# Antibody Fv design against Grainyhead-like protein 3

Target, Grainyhead-like protein 3 from Percomorphaceae: MKRLYPDREQVSSAPSKHARREDPQRVLLYVRTHTEEVFDALMLSAPTLSGLRDAVSEKYGLQKDTIGKIYKKCKRGIFIHMDDNIIQHYTNQAAFLIEMSEVSNGQFQVTLIEV

Starting Fv, with heavy (H:) and light (L:) chains each numbered sequentially: VH: EVQLVQSGAEVKKPGASVKVSCKASGYTFTDHYMYWVRQAPGQGLEWIGEIYPEDRDTNFNEKFKSRATLTVDTSTSTAYLELSSLRSEDTAVYYCARGPQWGYWGQGTLVTVSS VL: DIQMTQSPSSLSASVGDRVTITCKASQNVKYPVAWFQQKPGKAPKGLIRSTSTLRSGVPSRFSGSGSGTDFTLTISSLQPEDFATYYCQQSNLYTSTFGQGTKVEIK

Here is the predicted structure of the unmutated complex.
């Protein structure tokens, strides 16, 4: 979680010296649902949670505001919140089983399950 | 019960700024998009923009992008719309609304811009 | 940007009439359409989500349908409390667009 700041911006801190001027490499993931045998490419426009949400929304036709938080399910069955740091770690084209379950009227839980 | 309670009516002169608040209750504030819409007298609904409180990512109607700022304060579960360089045509009722799919609306805030 | 054009802009009907409002998108809509009711002096109220799903508490006389560019809201038997303005709405990844509204007046 970010540090406490009034009237939050994700300024979090001093000017970002670590920000690169280079375009970040797009993240390519491979996903399939339980009913599919073949994985599809899921191309994220940015290595961020927002980029992942947008890609899932576009691929599966879910309005992005029906996607709550996105989870990763590890092989031990533990759920982890997806965030920017985890997504940036996937530069090697990771593959997932994706689950999209309606948890209430119009709200979906999206989980990426390690394969 | 989900509630969105907006700040009171405002009267402004041309060139000023206005900041409208939307205090949310009855749900986890960071789980849902917050939308801002306005309605000029006798006119239809016009989308201004949106913010996702978890990561503060924003999208704007291009018409407002240079003058509108959307912020949130997660400690008070409150969203804000600031609109600068006001003109008489900015006279409208301003609404906040919450996802998914715009299911919950604030009561509206009348902003009147007159000399 | 996708533009949403409603027809008609206004209509008058009698209690008990079947009312159909159409909403035409300027291009195919990938995401579901929503419908809203607004009474004078009040905030809009959601009626239909996901093109055809009634929101909780909405009377069954309301229904929604459509795909691609053509969407409809139907009131099967108009009631006095249905006097209002109705809006369709689509949202894509980055923008949301409302139709211009359809005012329904009771004769």
């Amino acid at each position: 979680m970010k540090r406490l700041y009034p009237d939050r911006e994700q300024v979090s801190s001093a000017p970002s010296k670590h920000a690169r001027r280079e375009d970040p490499q797009r993240v390519l993931l491979y996903v399939r649902t339980h009913t599919e045998e073949v994985f599809d490419a899921l191309m994220l426009s940015a290595p961020t949670l927002s980029g992942l949400r947008d890609a899932v929304s576009e691929k599966y036709g879910l309005q992005k505001d029906t996607i709550g938080k996105i989870y990763k399910k590890c092989k031990r069955g533990i759920f982890i919140h997806m965030d920017d740091n985890i997504i940036q770690h996937y530069t090697n084209q990771a593959a997932f089983l994706i689950e999209m379950s309606e948890v209430s009227n119009g709200q979906f839980q999206v989980t990426l399950i390690e394969v | 019960e989900v509630q969105l309670v907006q700040s009171g009516a405002e009267v402004k002169k041309p060139g000023a700024s206005v900041k409208v608040s939307c205090k949310a209750s009855g749900y986890t504030f960071t789980d849902h998009y917050m939308y801002w819409v306005r309605q000029a007298p006798g006119q239809g609904l016009e989308w201004i923009g949106e913010i996702y409180p978890e990561d503060r990512d924003t999208n704007f109607n291009e018409k407002f992008k240079s003058r509108a700022t959307l912020t949130v304060d997660t400690s008070t579960s409150t969203a804000y719309l600031e609109l600068s360089s006001l003109r008489s045509e900015d006279t409208a009722v301003y609404y906040c609304a919450r996802g998914p799919q715009w299911g919950y609306w604030g009561q509206g805030t009348l902003v009147t811009v007159s000399s | 940007d996708i533009q949403m054009t409603q027809s008609p802009s206004s209509l008058s009907a009698s209690v008990g009439d079947r009312v159909t409002i159409t909403c035409k998108a300027s291009q195919n809509v990938k995401y579901p359409v929503a419908w809203f009711q607004q009474k004078p002096g009040k905030a809009p109220k959601g009626l239909i989500r996901s093109t055809s799903t009634l929101r909780s508490g909405v009377p069954s006389r309301f229904s929604g349908s459509g795909s691609g560019t053509d969407f409809t809201l139907t009131i099967s038997s108009l009631q006095p409390e249905d006097f209002a303005t109705y809006y369709c709405q689509q949202s894509n990844l980055y923008t949301s667009t409302f139709g211009q509204g359809t005012k329904v007046e009771i004769k």

All structures and binding outcomes here were computed, and none was tested by experiment.

## Trial 1: H:Y33W, H:E54W, H:D57L and L:P32H

H:Tyr33 packed against target Lys64 and Asp65, H:Glu54 grazed target Lys69, H:Asp57 hydrogen-bonded to target Ser50, and L:Pro32 made a backbone hydrogen bond to target Gln63. With all four replaced, computed binding fell sharply. The complex could not be modeled reliably, and no single edit could be blamed.

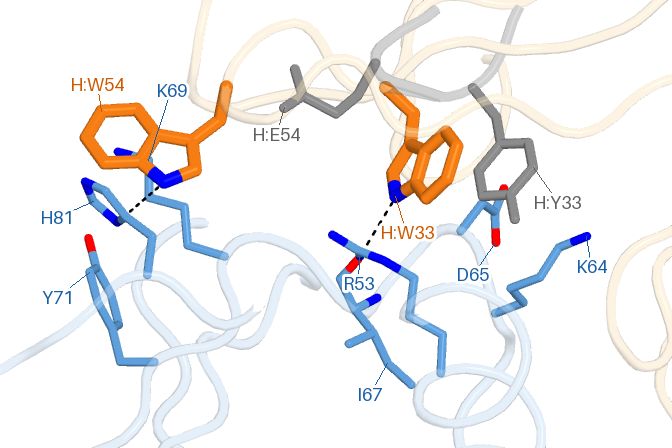
H:Y33W and H:E54W near target Lys64, Asp65 and Lys69, with old side chains gray, new ones orange and target residues blue. These views use one predicted model apiece and draw its polar contacts as dashes; the text counts only contacts that most of the models share.

## Trial 2: H:Q101K

H:Gln101, in CDR-H3, lay against target Gln63 and made a backbone hydrogen bond to target Asp65. The lysine variant was far inferior by the score. Its placement was too uncertain to show why.

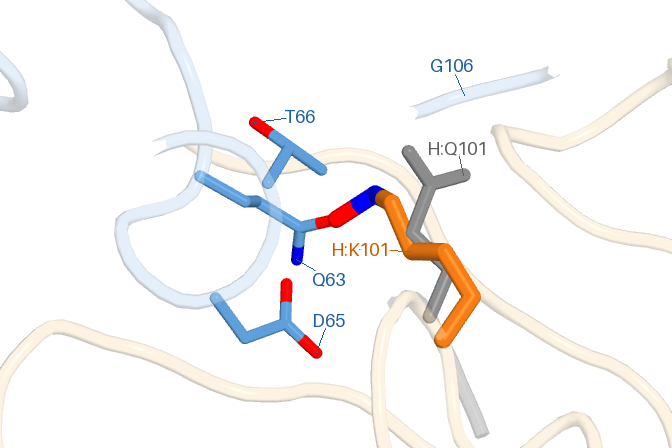
H:Q101K with target Gln63 and Asp65.

## Trial 3: L:L93S

L:Leu93, in CDR-L3, rested on Asp54 and Glu58 of a target helix, with a backbone hydrogen bond to target Lys64. Serine was expected to give a much weaker binder. No dependable pose emerged, but a small polar side chain probably could not replace leucine's packing.

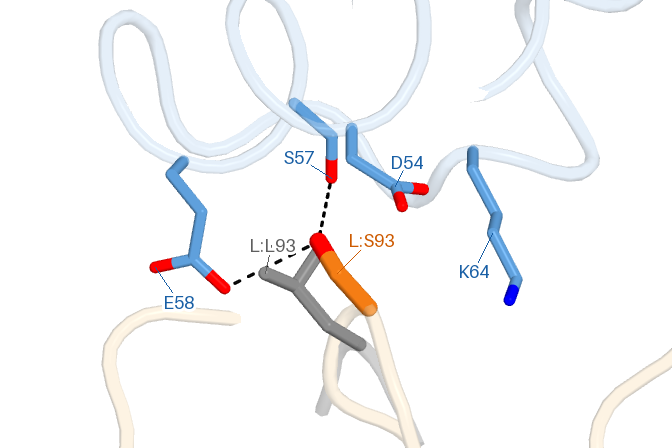
L:L93S with target Asp54, Glu58 and Lys64.

## Trial 4: H:E54R

H:Glu54, in CDR-H2, only brushed target Lys69. Reversing its charge left computed binding about level, and the parent was kept. Arginine grazed target Leu49, while H:Asp31 lost its salt bridge to target Lys69. Position 54 seemed to contribute little in this parent.

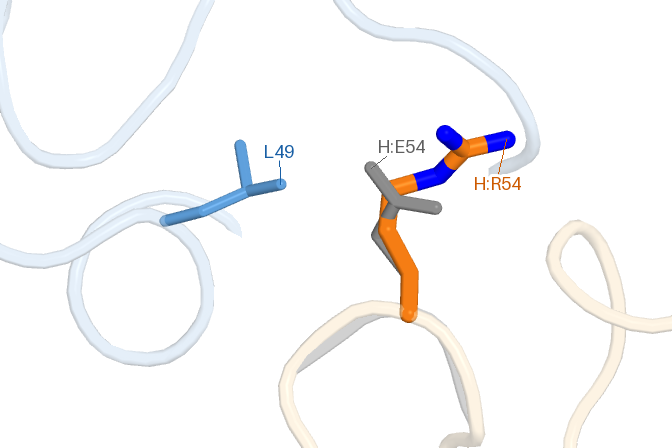
H:E54R near target Leu49, with the old binder laid onto the new pose.

## Trial 5: L:Y31D

L:Tyr31, in CDR-L1, covered target Ser57, Gly61, Leu62 and Gln63. Computed binding dropped steeply with aspartate. The pose was unreliable, though losing a broad ring and bringing negative charge near target Glu58 were both plausible costs.

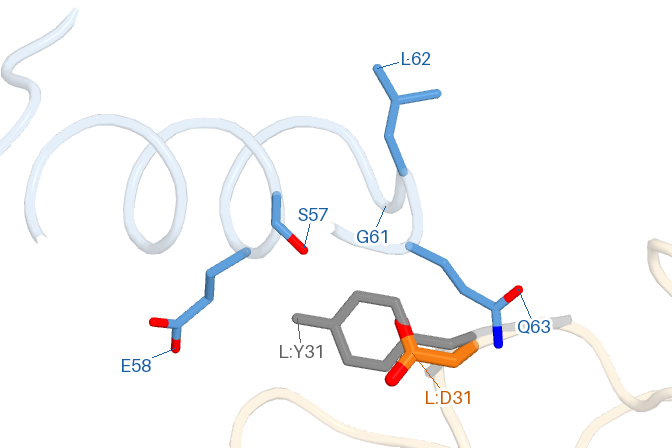
L:Y31D near target Ser57, Glu58 and Gln63, with the variant laid onto the earlier pose.

## Trial 6: H:D31G and H:R56G

H:Asp31 formed a salt bridge with target Lys69, whereas H:Arg56 had no consistent target contact. The double glycine variant was about equal by the score and was not adopted. H:Gly31 just reached target Gln107. At target Arg53, a hydrogen bond from H:Tyr52 appeared as the salt bridge from H:Asp55 disappeared. The bridge to target Lys69 looked dispensable here.

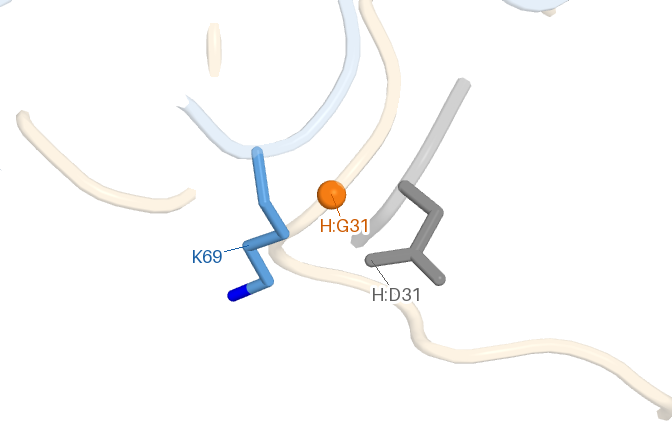
H:D31G with target Lys69.

## Trial 7: H:Q101Y and L:L93N

H:Gln101 contacted target Gln63 and Asp65, and L:Leu93 contacted target Asp54, Glu58 and Lys64. The variant was expected to be a weaker binder. In a shifted pose, H:Tyr101 packed on target Thr66 and Gly106, and L:Asn93 hydrogen-bonded to target Ser57. Both kept their backbone bonds, but L:Pro32 lost its bond to target Gln63. Losing leucine's packing may again have mattered, although the edits were not separated.

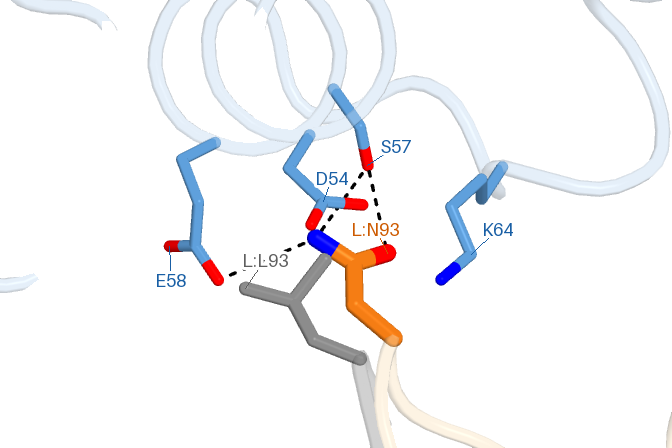
L:L93N with target Asp54, Ser57 and Glu58, the old binder laid onto the new pose.

## Trial 8: H:Y33W and L:Y94R

H:Tyr33, in CDR-H1, sat against target Lys64 and Asp65, while L:Tyr94, in CDR-L3, scarcely met target Asp54. Computed binding went up, and this variant became the parent.

H:Trp33 kept the packing and added a hydrogen bond to the backbone of target Ile67. L:Arg94 formed a salt bridge with target Asp54, despite lying near positive target Lys64. Meanwhile H:Glu50 lost its bridge to that lysine and sat close to negative target Asp65. The indole's hydrogen bond and the new charge pair could each have helped.

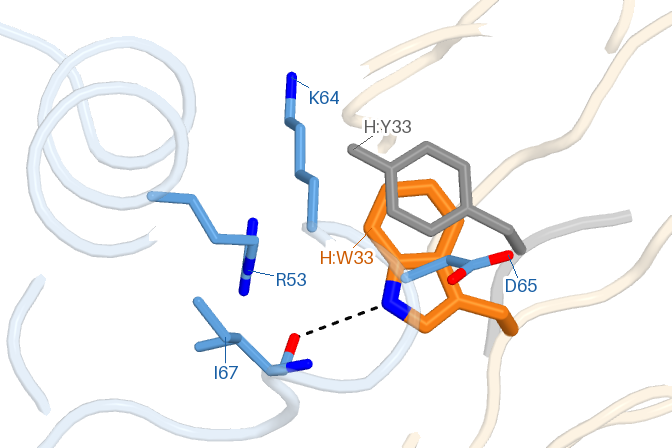
H:Y33W with target Lys64, Asp65 and Ile67.

## Trial 9: H:Y52L

H:Tyr52, in CDR-H2, now touched target Gly68 and hydrogen-bonded to the backbone of target Lys69. Leucine was superior by the score and was carried forward. It kept the glycine contact, while H:Trp33 gained a hydrogen bond to the backbone of target Lys64 and L:Arg49 a salt bridge to target Glu102. The smaller side chain perhaps let the neighboring tryptophan settle better.

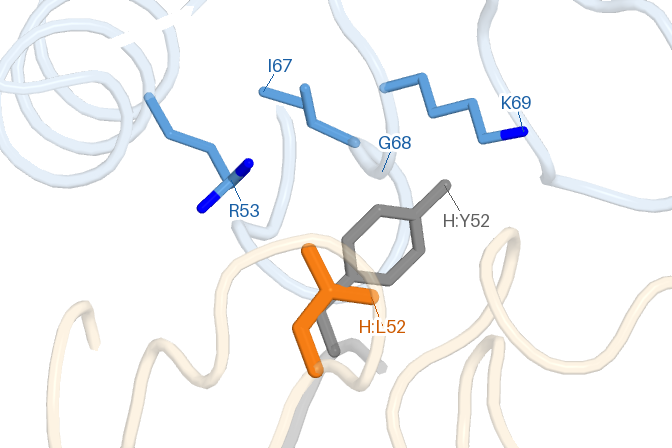
H:Y52L with target Gly68 and Lys69.

## Trial 10: H:D57F

H:Asp57, in CDR-H2, hydrogen-bonded to target Ser50 and by now formed salt bridges with target Arg53 and Lys64. Phenylalanine was expected to make a far weaker binder. Only packing on target Ser50 remained, probably because a nonpolar ring could replace neither the hydrogen bond nor the charge pairs.

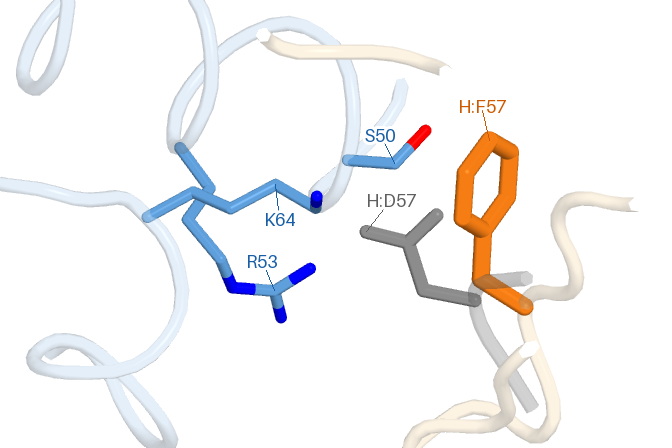
H:D57F with target Ser50, Arg53 and Lys64.

## Trial 11: H:D55W

H:Asp55, in the same loop, touched target Leu49 and paired with target Arg53. Tryptophan sent computed binding far down. It kept the leucine contact but lost the salt bridge, and H:Trp33 lost both hydrogen bonds to the target backbone. The bulky neutral ring likely removed a useful charge and disturbed the nearby fit.

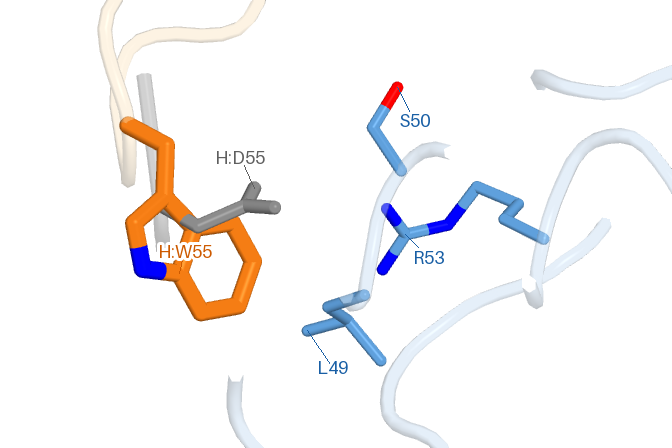
H:D55W with target Leu49 and Arg53.

## Trial 12: H:Q101R

H:Gln101 hydrogen-bonded to target Gln63 and, through a backbone bond, to target Asp65. The arginine variant was expected to be a stronger binder and became the parent. H:Arg101 packed on target Gly106 instead, while L:Tyr31, L:Asn92 and L:Leu93 gained contacts at target Gly61 and Gln63. This light-chain rearrangement may explain the gain. Positive charge alone seemed unlikely to, since lysine had fared badly in an earlier parent.

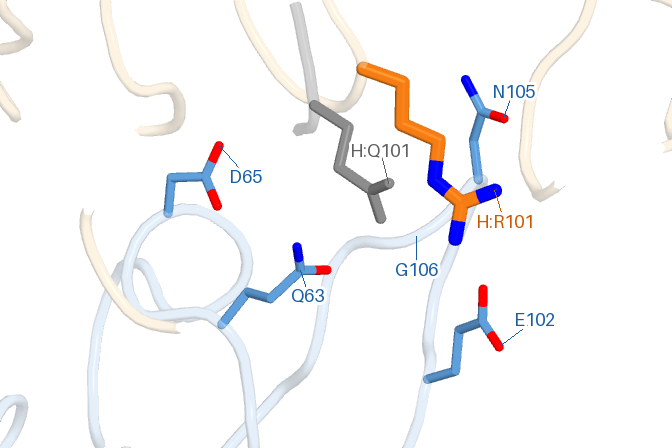
H:Q101R with target Gln63, Asp65 and Gly106.

## Trial 13: H:D57S

H:Asp57 still engaged target Ser50, Arg53 and Lys64, though it also lay near negative target Asp54. By the score, serine was greatly inferior. No trustworthy pose resulted, but this parent probably depended on the aspartate's salt bridges.

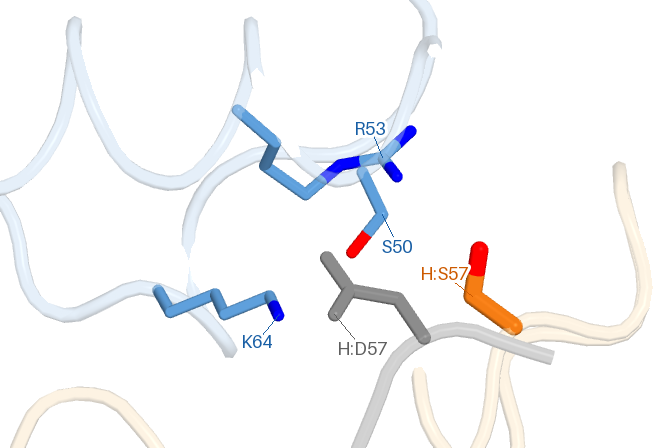
H:D57S with target Ser50, Arg53 and Lys64.

## Trial 14: H:H32F, H:W33Y, H:L52Y and H:R101E

H:His32 grazed target Gln107, and H:Trp33 contacted target Lys64, Asp65 and Ile67. H:Leu52 and H:Arg101 touched target Gly68 and Gly106, respectively. Computed binding went down heavily.

The pose moved, putting H:Phe32 on target Gln107, both tyrosines on target Arg53 and H:Glu101 on target Gln63. The bond to target Ile67 vanished, as did the bridge from H:Asp57 to target Arg53. Undoing two previously adopted edits was a plausible cause, though none of the four was isolated.

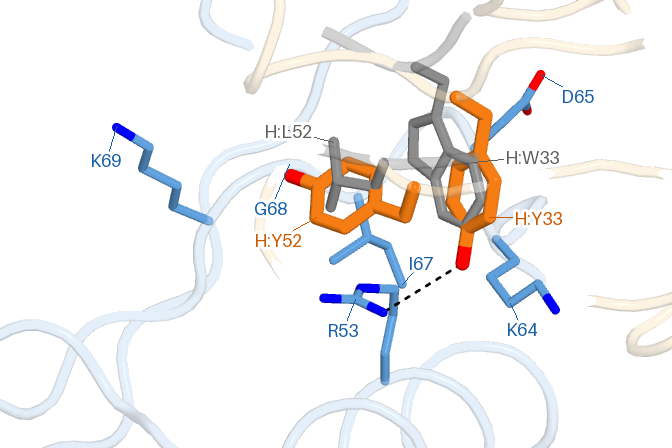
H:W33Y and H:L52Y with target Arg53, Lys64, Asp65 and Ile67.

## Trial 15: H:E50Y, H:D57S, H:R101E and L:V33I

H:Glu50, in CDR-H2, lay near the like charge of target Asp65, and H:Asp57 engaged target Ser50, Arg53 and Lys64. H:Arg101 touched target Gly106, while L:Val33 had no regular target contact. The combination was superior by the score and was kept.

H:Tyr50 packed on target Lys64 and Asp65, removing the charge conflict. H:Ser57 retained the hydrogen bond to target Ser50, and H:Glu54 gained salt bridges to target Arg53 and Lys69. H:Glu101 only skimmed target Asn105 and Gln107, and L:Ile33 stayed out of contact. The new packing and bridges may have compensated for H:D57S, which had been so costly alone, but no individual edit could be credited.

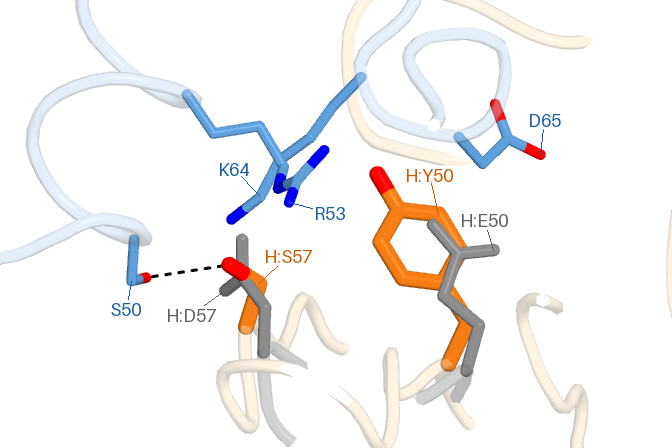
H:D57S and H:E50Y with target Ser50, Arg53, Lys64 and Asp65.

## The final design

Trial 15 gave the best design overall, expected to be a much stronger binder than the start, with a confidently modeled interface. It carried H:Y33W, H:E50Y, H:Y52L, H:D57S, H:Q101E, L:V33I and L:Y94R.

Final sequence: VH: EVQLVQSGAEVKKPGASVKVSCKASGYTFTDHWMYWVRQAPGQGLEWIGYILPEDRSTNFNEKFKSRATLTVDTSTSTAYLELSSLRSEDTAVYYCARGPEWGYWGQGTLVTVSS VL: DIQMTQSPSSLSASVGDRVTITCKASQNVKYPIAWFQQKPGKAPKGLIRSTSTLRSGVPSRFSGSGSGTDFTLTISSLQPEDFATYYCQQSNLRTSTFGQGTKVEIK

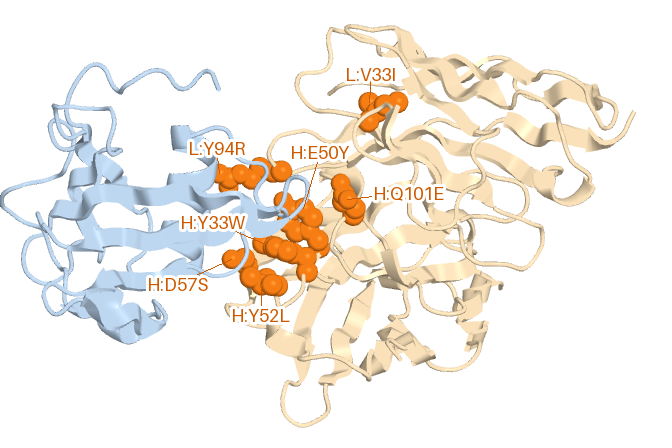
The final complex, with the target pale blue, the binder pale orange and side chains differing from the start as orange spheres.

## What the target wants from a binder

The predictions favored aromatic side chains around target Lys64 and Asp65: H:Trp33, H:Tyr35 and H:Tyr50, with the smaller H:Leu52 alongside. They also favored matching charges on the target helix, with acidic H:Asp55 and H:Glu54 at target Arg53 and basic L:Arg94 at target Asp54 and Glu58. Some of these residues arrived only in combination, so their separate value remained uncertain. L:Tyr31 and L:Leu93 supplied packing across target residues 57 to 63, and H:57 suited a small hydrogen-bonding partner for target Ser50. H:101 showed no simple charge preference.

The predictions argued against small polar replacements for L:Tyr31 or L:Leu93, bulky rings at H:55 or H:57, and removing the charge of H:Asp57 without compensating contacts nearby.